# Shaping a minibinder for a bacterial N-acetyltransferase

The target is an N-acetyltransferase from Pseudomonadota.

Target sequence: MEIRREDSDQKGRYVYRPDPDGPEAELTFSKLGKSQIIIDHTGVPDDFRGQGVGVALVARAVEDARHDGIRITPLCPFAAAQFRRHPDWHDVLAK

The site lies across its strands and neighbouring loops. There the target offers the hydrophobic side chains of Leu32, Ile38 and Leu75, the polar groups of Gln10, Ser35, Gln36 and Thr73, the backbone of Gly33, and charges from Asp40 and several lysines.

The starting minibinder has 65 residues: QYTKKEVLREAKRFYEEAKKRGASEELLEMVESLIKLIEELPENPSESEISLSVAMLAYLKRKFN

It meets the target through helix 2, with contacts between binder positions 26 and 40, and helix 3, with contacts between 52 and 59. Each step alters the best design so far. All structures and shifts in binding described here come from computation, and none from measurement.

## Step 1

Q: What do E29D in helix 2 and L52Y in helix 3 do?

A: They are predicted to weaken binding and are dropped. Binder Asp29 forms a salt bridge with target Lys34, which glutamate only grazes. Binder Tyr52 keeps leucine's contact with target Asp40 and also reaches Leu75. These apparent gains leave the result unexplained.

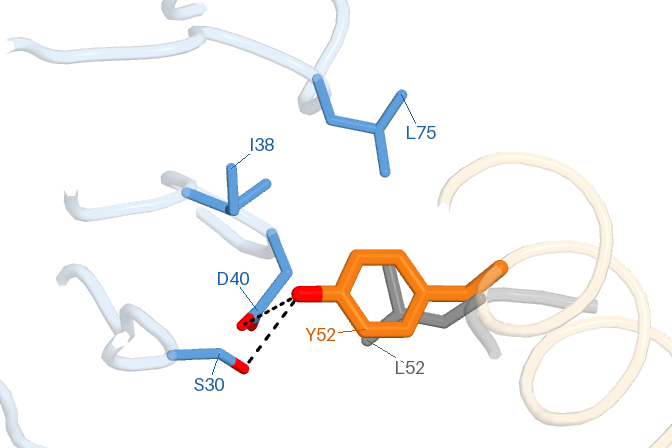
L52Y is shown with the old side chain in gray, the new in orange, and target Ser30, Ile38, Asp40 and Leu75 in blue. Only one of the repeated predictions is pictured each time, with dashes for its possible hydrogen bonds; only those that persist from model to model count as bonds in the text.

## Step 2

Q: How does the binder fare with E29K and M56V?

A: It is predicted to bind far more weakly, with no reliable placement on the target. Binder Met56 rests against target Leu32 and Ile38, which the shorter valine may struggle to reach. Binder Lys29 could also repel target Lys34. Neither change is kept.

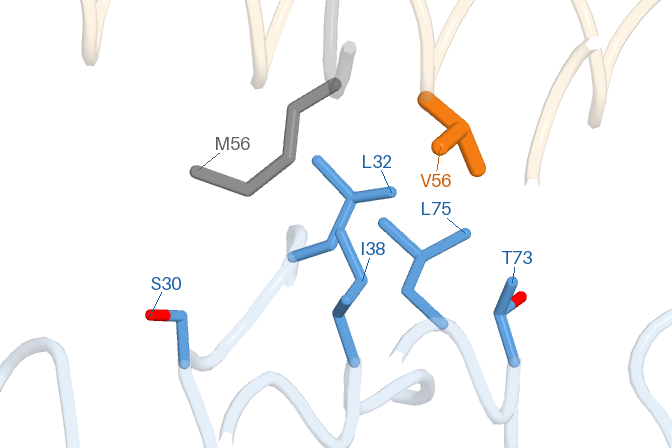
M56V is shown beside target Leu32, Ile38, Thr73 and Leu75.

## Step 3

Q: What if two leucines take on charges, through L34R and L52E?

A: The pair is predicted to impair binding severely, leaving the complex uncertain, and is discarded. Binder Leu52 lies against target Asp40, so glutamate there would plausibly be repelled. Binder Leu34 only skims target Leu32, but arginine may suit that hydrophobic neighbour poorly.

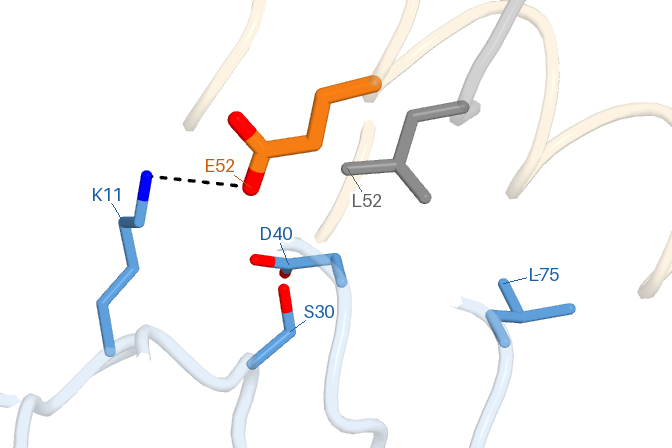
L52E is shown with target Lys11, Ser30, Asp40 and Leu75.

## Step 4

Q: What follows from L37H together with Y59T?

A: The variant is a much poorer predicted binder, without a dependable pose, and is set aside. Binder Leu37 nestles against target Gln10, Lys11 and Ser30, where a rigid, polar histidine may fit badly. Threonine probably cannot reproduce binder Tyr59's hydrogen bonds to target Gln36 and Thr73, though this step cannot show whether they matter.

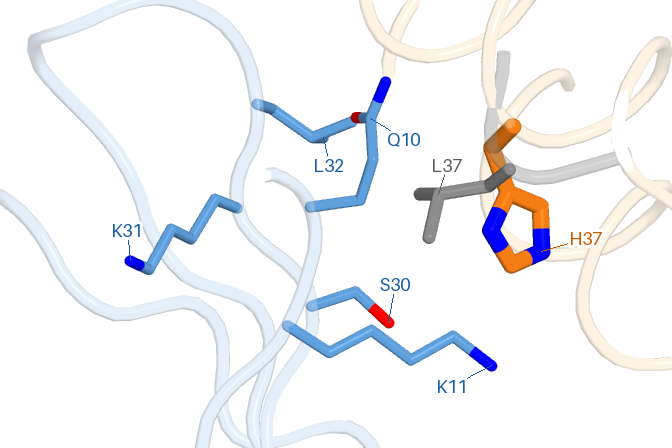
L37H is shown near target Gln10, Lys11 and Ser30.

## Step 5

Q: What comes of making helix 2 more hydrophobic with K36L and E40W?

A: This is predicted to weaken binding greatly, and no trustworthy complex emerges. Binder Lys36 and Glu40 both lean on target Gln10. Their flexible, charged side chains may suit this polar loop residue better than leucine and bulky tryptophan do. Both stay.

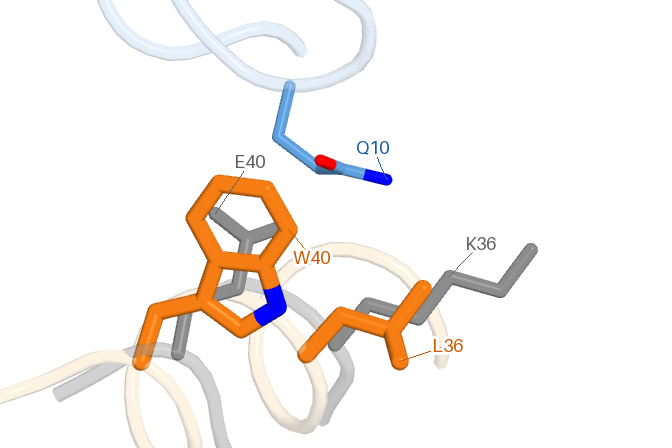
E40W and K36L are shown beside target Gln10.

## Step 6

Q: How do the conservative changes Y59F and K63R play out in helix 3?

A: They are predicted to impair binding and are not kept. Lacking tyrosine's hydroxyl, binder Phe59 touches target Gln36 and Thr73 without hydrogen bonding. Binder Arg63 gains a hydrogen bond to target Gln36, which lysine hardly reaches. One possible cost is keeping a large ring among polar groups while removing its ability to bond with them.

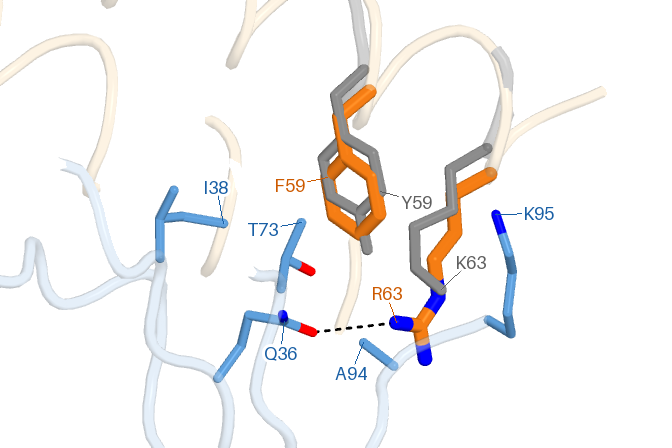
Y59F and K63R are shown with target Gln36, Ile38, Thr73 and Lys95.

## Step 7

Q: And what of A55V with Y59R?

A: The variant is predicted to bind about as tightly, so the starting design stands. Binder Val55, like alanine, only brushes target Leu75. Binder Arg59 gives up the hydrogen bonds to target Gln36 and Thr73, while binder Met56 and Leu60 settle against target Leu75 and Leu32, respectively. That packing may compensate, suggesting the tyrosine is replaceable.

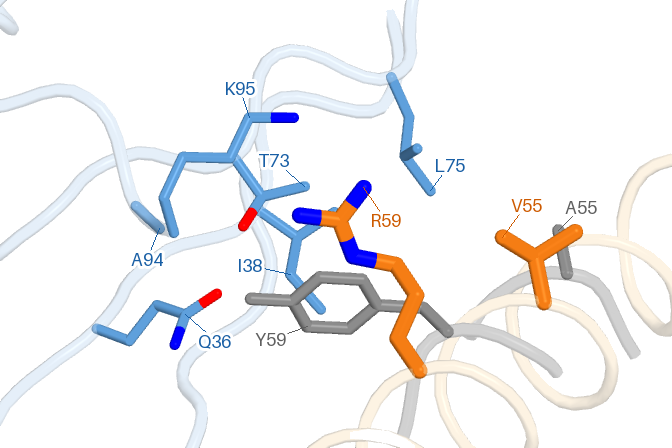
Y59R and A55V are shown with target Gln36, Thr73, Leu75 and Lys95.

## Step 8

Q: What happens when M30I accompanies Y59N?

A: The pair is predicted to weaken binding sharply, with the binder's position unresolved, and is dropped. Binder Met30 lies across target Leu32 and Gln36, a fit that branched isoleucine may not copy. Asparagine at binder position 59 offers little nonpolar surface to replace the ring. Either change could be responsible.

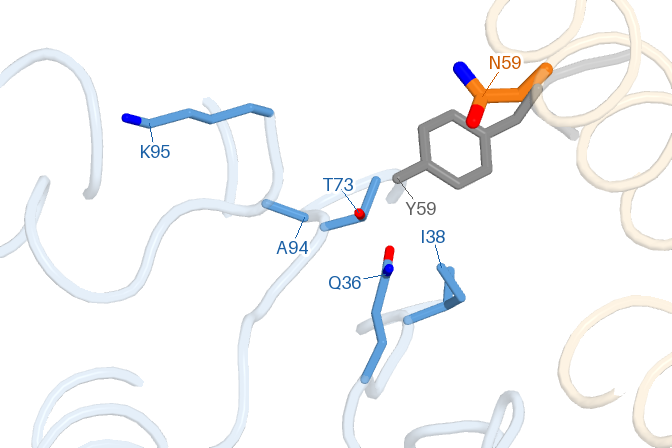
Y59N is shown on the earlier design's pose, near target Gln36, Ile38 and Thr73.

## Step 9

Q: Where do M30N and L37I, both in helix 2, lead?

A: They give a far poorer predicted binder with no credible pose, and the variant is discarded. Short, polar asparagine probably cannot cover target Leu32 as binder Met30 does. Isoleucine keeps binder position 37 hydrophobic beside target Gln10, but its separate effect is unknown.

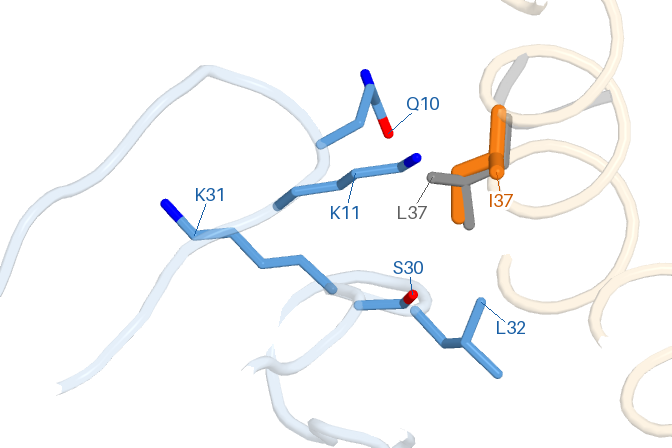
L37I is shown beside target Gln10, Lys11 and Ser30.

## Step 10

Q: What if L37I is paired with M56I instead?

A: This variant is predicted to bind more tightly and becomes the best design so far, carrying both changes forward. The contacts do not explain why: binder Ile37 keeps target Gln10 but loses packing with Lys11 and Ser30, and binder Ile56 keeps target Leu32 but loses Ile38. Since Ile37 is tolerated here, M30N looks the likelier cause of the result in step 9.

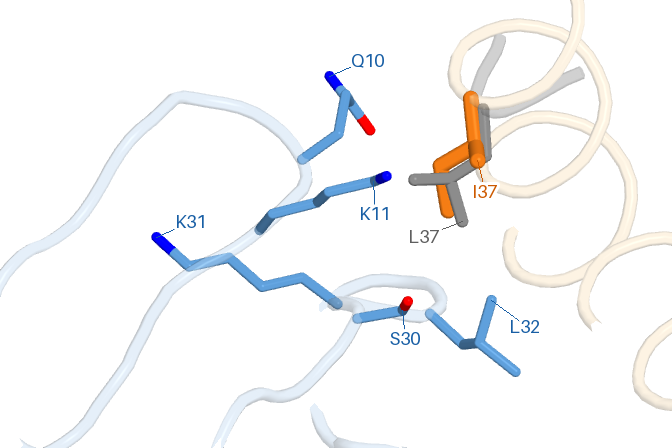
L37I is shown with target Gln10, Lys11, Ser30, Lys31 and Leu32.

## Step 11

Q: What is the effect of adding rings to helix 3 with L52H and A55Y?

A: Predicted binding is essentially unchanged, and neither change is adopted. Binder His52 retains the contact with target Asp40, and both rings meet target Leu75. Binder Ile56 reaches target Ile38, while binder Met30 loses its packing with target Gln36. Covering target Leu75 thus brings no evident net benefit here.

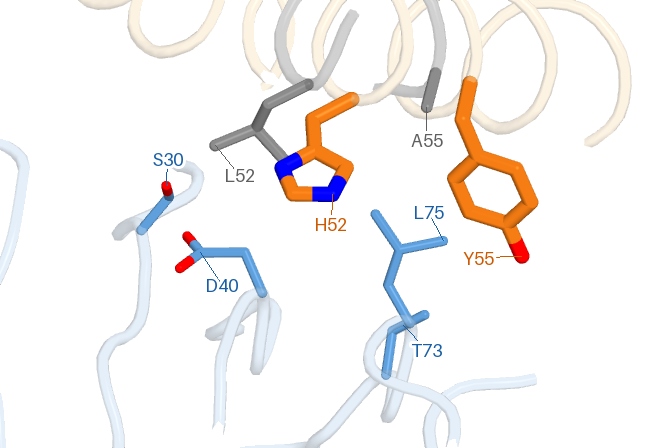
L52H and A55Y are shown with target Ser30, Asp40, Thr73 and Leu75.

## Step 12

Q: How does the design respond to S33T and K36N?

A: It is predicted to bind much more weakly, in a different pose, so both changes are dropped. Binder Ser33 touches target Leu32 and hydrogen bonds to the Gly33 backbone, whereas binder Thr33 touches target Leu75 and bonds to its backbone. Binder Asn36 loses lysine's contact with target Gln10 and finds no lasting partner. Threonine's extra methyl may crowd the original fit, though losing the lysine could also contribute.

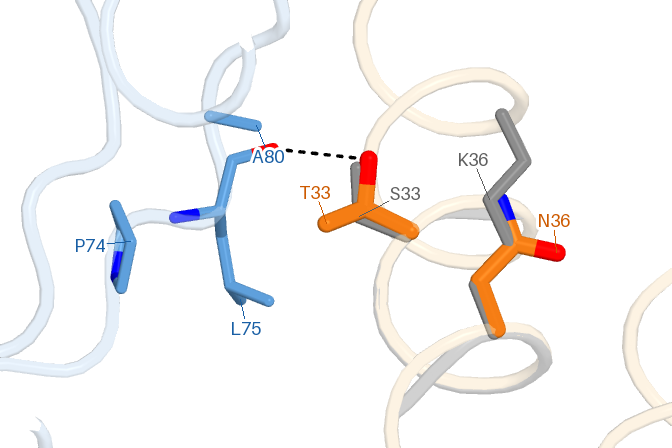
S33T and K36N are shown near target Pro74, Leu75 and Ala80, with the earlier binder laid onto the variant's pose.

## Step 13

Q: What results from replacing two glutamates, through E29H and E40N?

A: The pair is predicted to impair binding greatly, yields no reliable complex, and is not kept. In the best design so far, binder Glu29 only grazes target Gly33 and Lys34, and binder Glu40 scarcely meets target Gln10. Such light contacts explain little, but the negative charges may help attract the site's lysines.

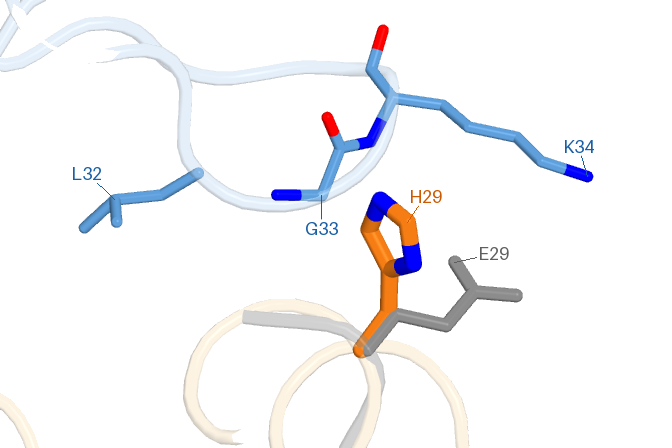
E29H is shown on the earlier design's pose, beside target Leu32, Gly33 and Lys34.

## Step 14

Q: What do the smaller residues of M30S and E40G bring?

A: They are predicted to weaken binding and are set aside. Binder Ser30 only skims target Leu32, Gly33 and Gln36, giving up methionine's packing, which again suggests a need for nonpolar reach. Binder Gly40 holds no steady contact and may also loosen helix 2.

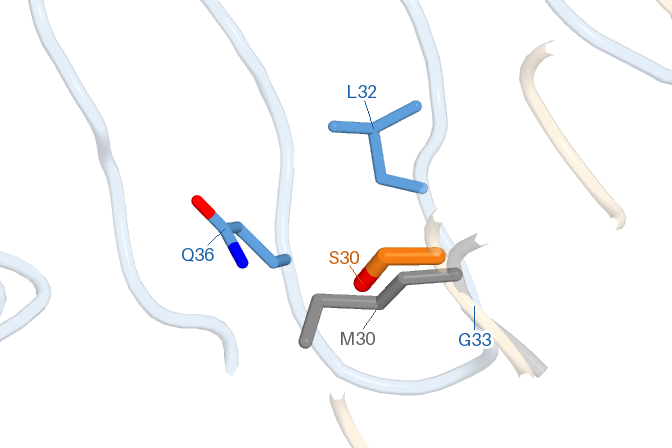
M30S is shown with target Leu32, Gly33 and Gln36.

## Step 15

Q: How about L60A and K63E in helix 3?

A: The result is a much poorer predicted binder with an uncertain placement, and it is discarded. Binder Leu60 and Lys63 only brush target Leu32 and Lys95, respectively, so the contacts do not account for this. Glutamate might even be expected to attract that target lysine. Perhaps the leucine supports the binder's own fold.

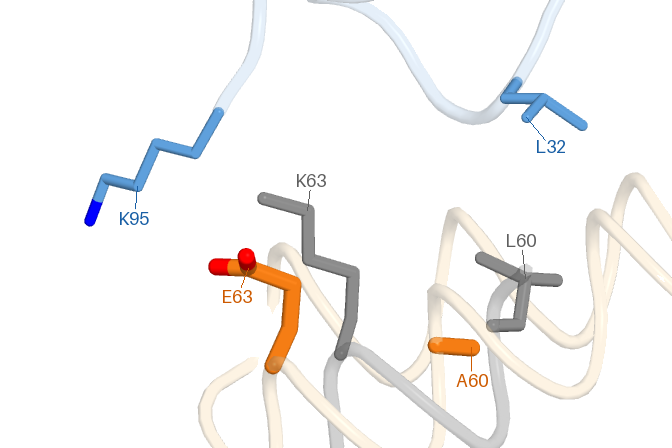
K63E and L60A are shown with target Leu32 and Lys95.

## Step 16

Q: What happens with Y59V and K63Q?

A: They are predicted to strengthen binding greatly, and both join the best design so far. Binder Val59 rests on target Thr73, giving up tyrosine's hydrogen bonds and its packing with target Gln36 and Ile38. Binder Gln63 hydrogen bonds to target Gln36, whereas lysine only grazes target Lys95.

Elsewhere, binder Glu26, Ile56 and Leu60 gain packing against target Ser35, Ile38 and Leu32, respectively. Compact valine may let the helices sit closer while glutamine takes over a polar contact, but neither change can be credited alone.

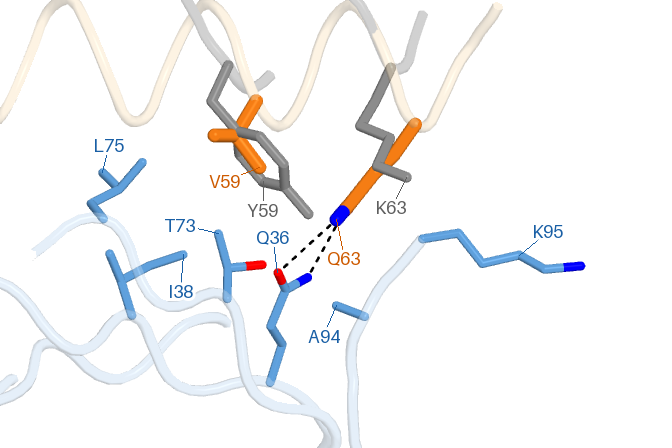
Y59V and K63Q are shown with target Gln36, Ile38, Thr73 and Lys95.

## Step 17

Q: What do S33A and K36M do to this design?

A: They are predicted to impair binding severely and are dropped. Binder Ala33 still touches target Leu32 but has no hydroxyl to bond with the Gly33 backbone. Binder Met36 hardly reaches target Gln10, and a new hydrogen bond from binder Glu40 to that glutamine does not make up the difference. As in step 12, both positions change together, so their contributions remain entangled.

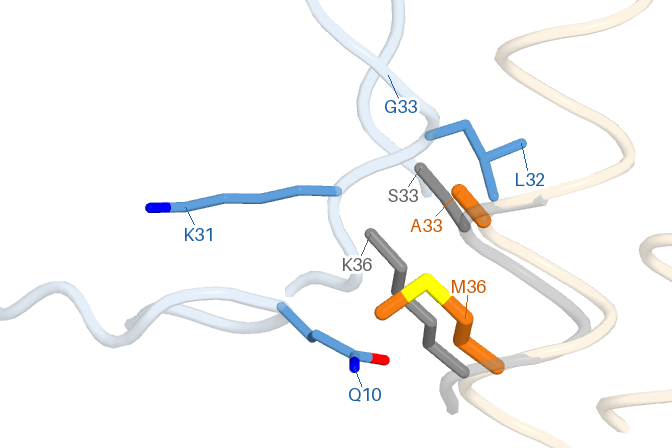
S33A and K36M are shown with target Gln10, Lys31, Leu32 and Gly33.

## Step 18

Q: How does I37T fare alongside A55M?

A: The variant is predicted to bind more weakly and is not adopted. Binder Thr37 only brushes target Gln10 and Lys11, losing isoleucine's closer fit against the glutamine. Binder Met55, despite its length, engages target Leu75 no more than alanine does. The lost packing in helix 2 is a plausible cause.

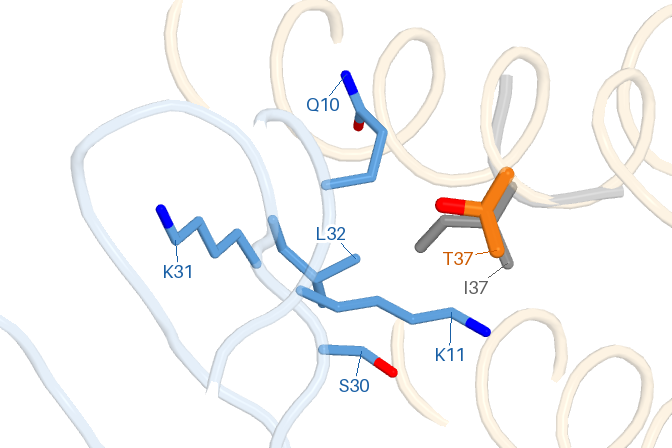
I37T is shown near target Gln10, Lys11 and Ser30.

## What this target wants

The overall best design comes from step 16. It carries L37I, M56I, Y59V and K63Q, has a confidently modelled interface, and is predicted to bind far more tightly than the start.

Final sequence: QYTKKEVLREAKRFYEEAKKRGASEELLEMVESLIKIIEELPENPSESEISLSVAILAVLKRQFN

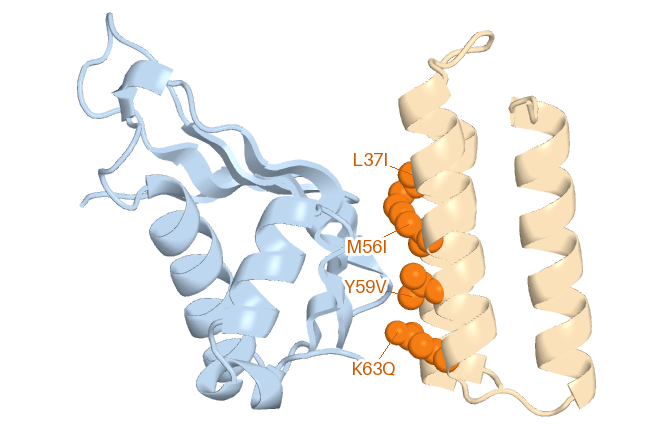
The whole final complex is shown with the target pale blue, the binder pale orange, and side chains that differ from the start as orange spheres.

The predictions favor nonpolar side chains around target Leu32, supplied by binder Met30, Ile56 and Leu60, with Ile56 also reaching target Ile38. They favor compact Val59 on the binder against target Thr73, together with binder Gln63 bonding to target Gln36. Binder Leu52 provides an uncharged neighbour for target Asp40.

Along helix 2, the favored design has Glu26 hydrogen bonding to target Ser35 and the small hydroxyl of binder Ser33 bonding to the backbone of target Gly33. Binder Lys36 and the hydrophobic Ile37 lie against target Gln10.

The predictions argue against short polar residues at binder position 30, polar replacements at 37, an acid at 52, shrinking 56 to valine or 60 to alanine, and replacing either Ser33 and Lys36 or Glu29 and Glu40 together. Because every step pairs two changes, each single-position preference remains an inference.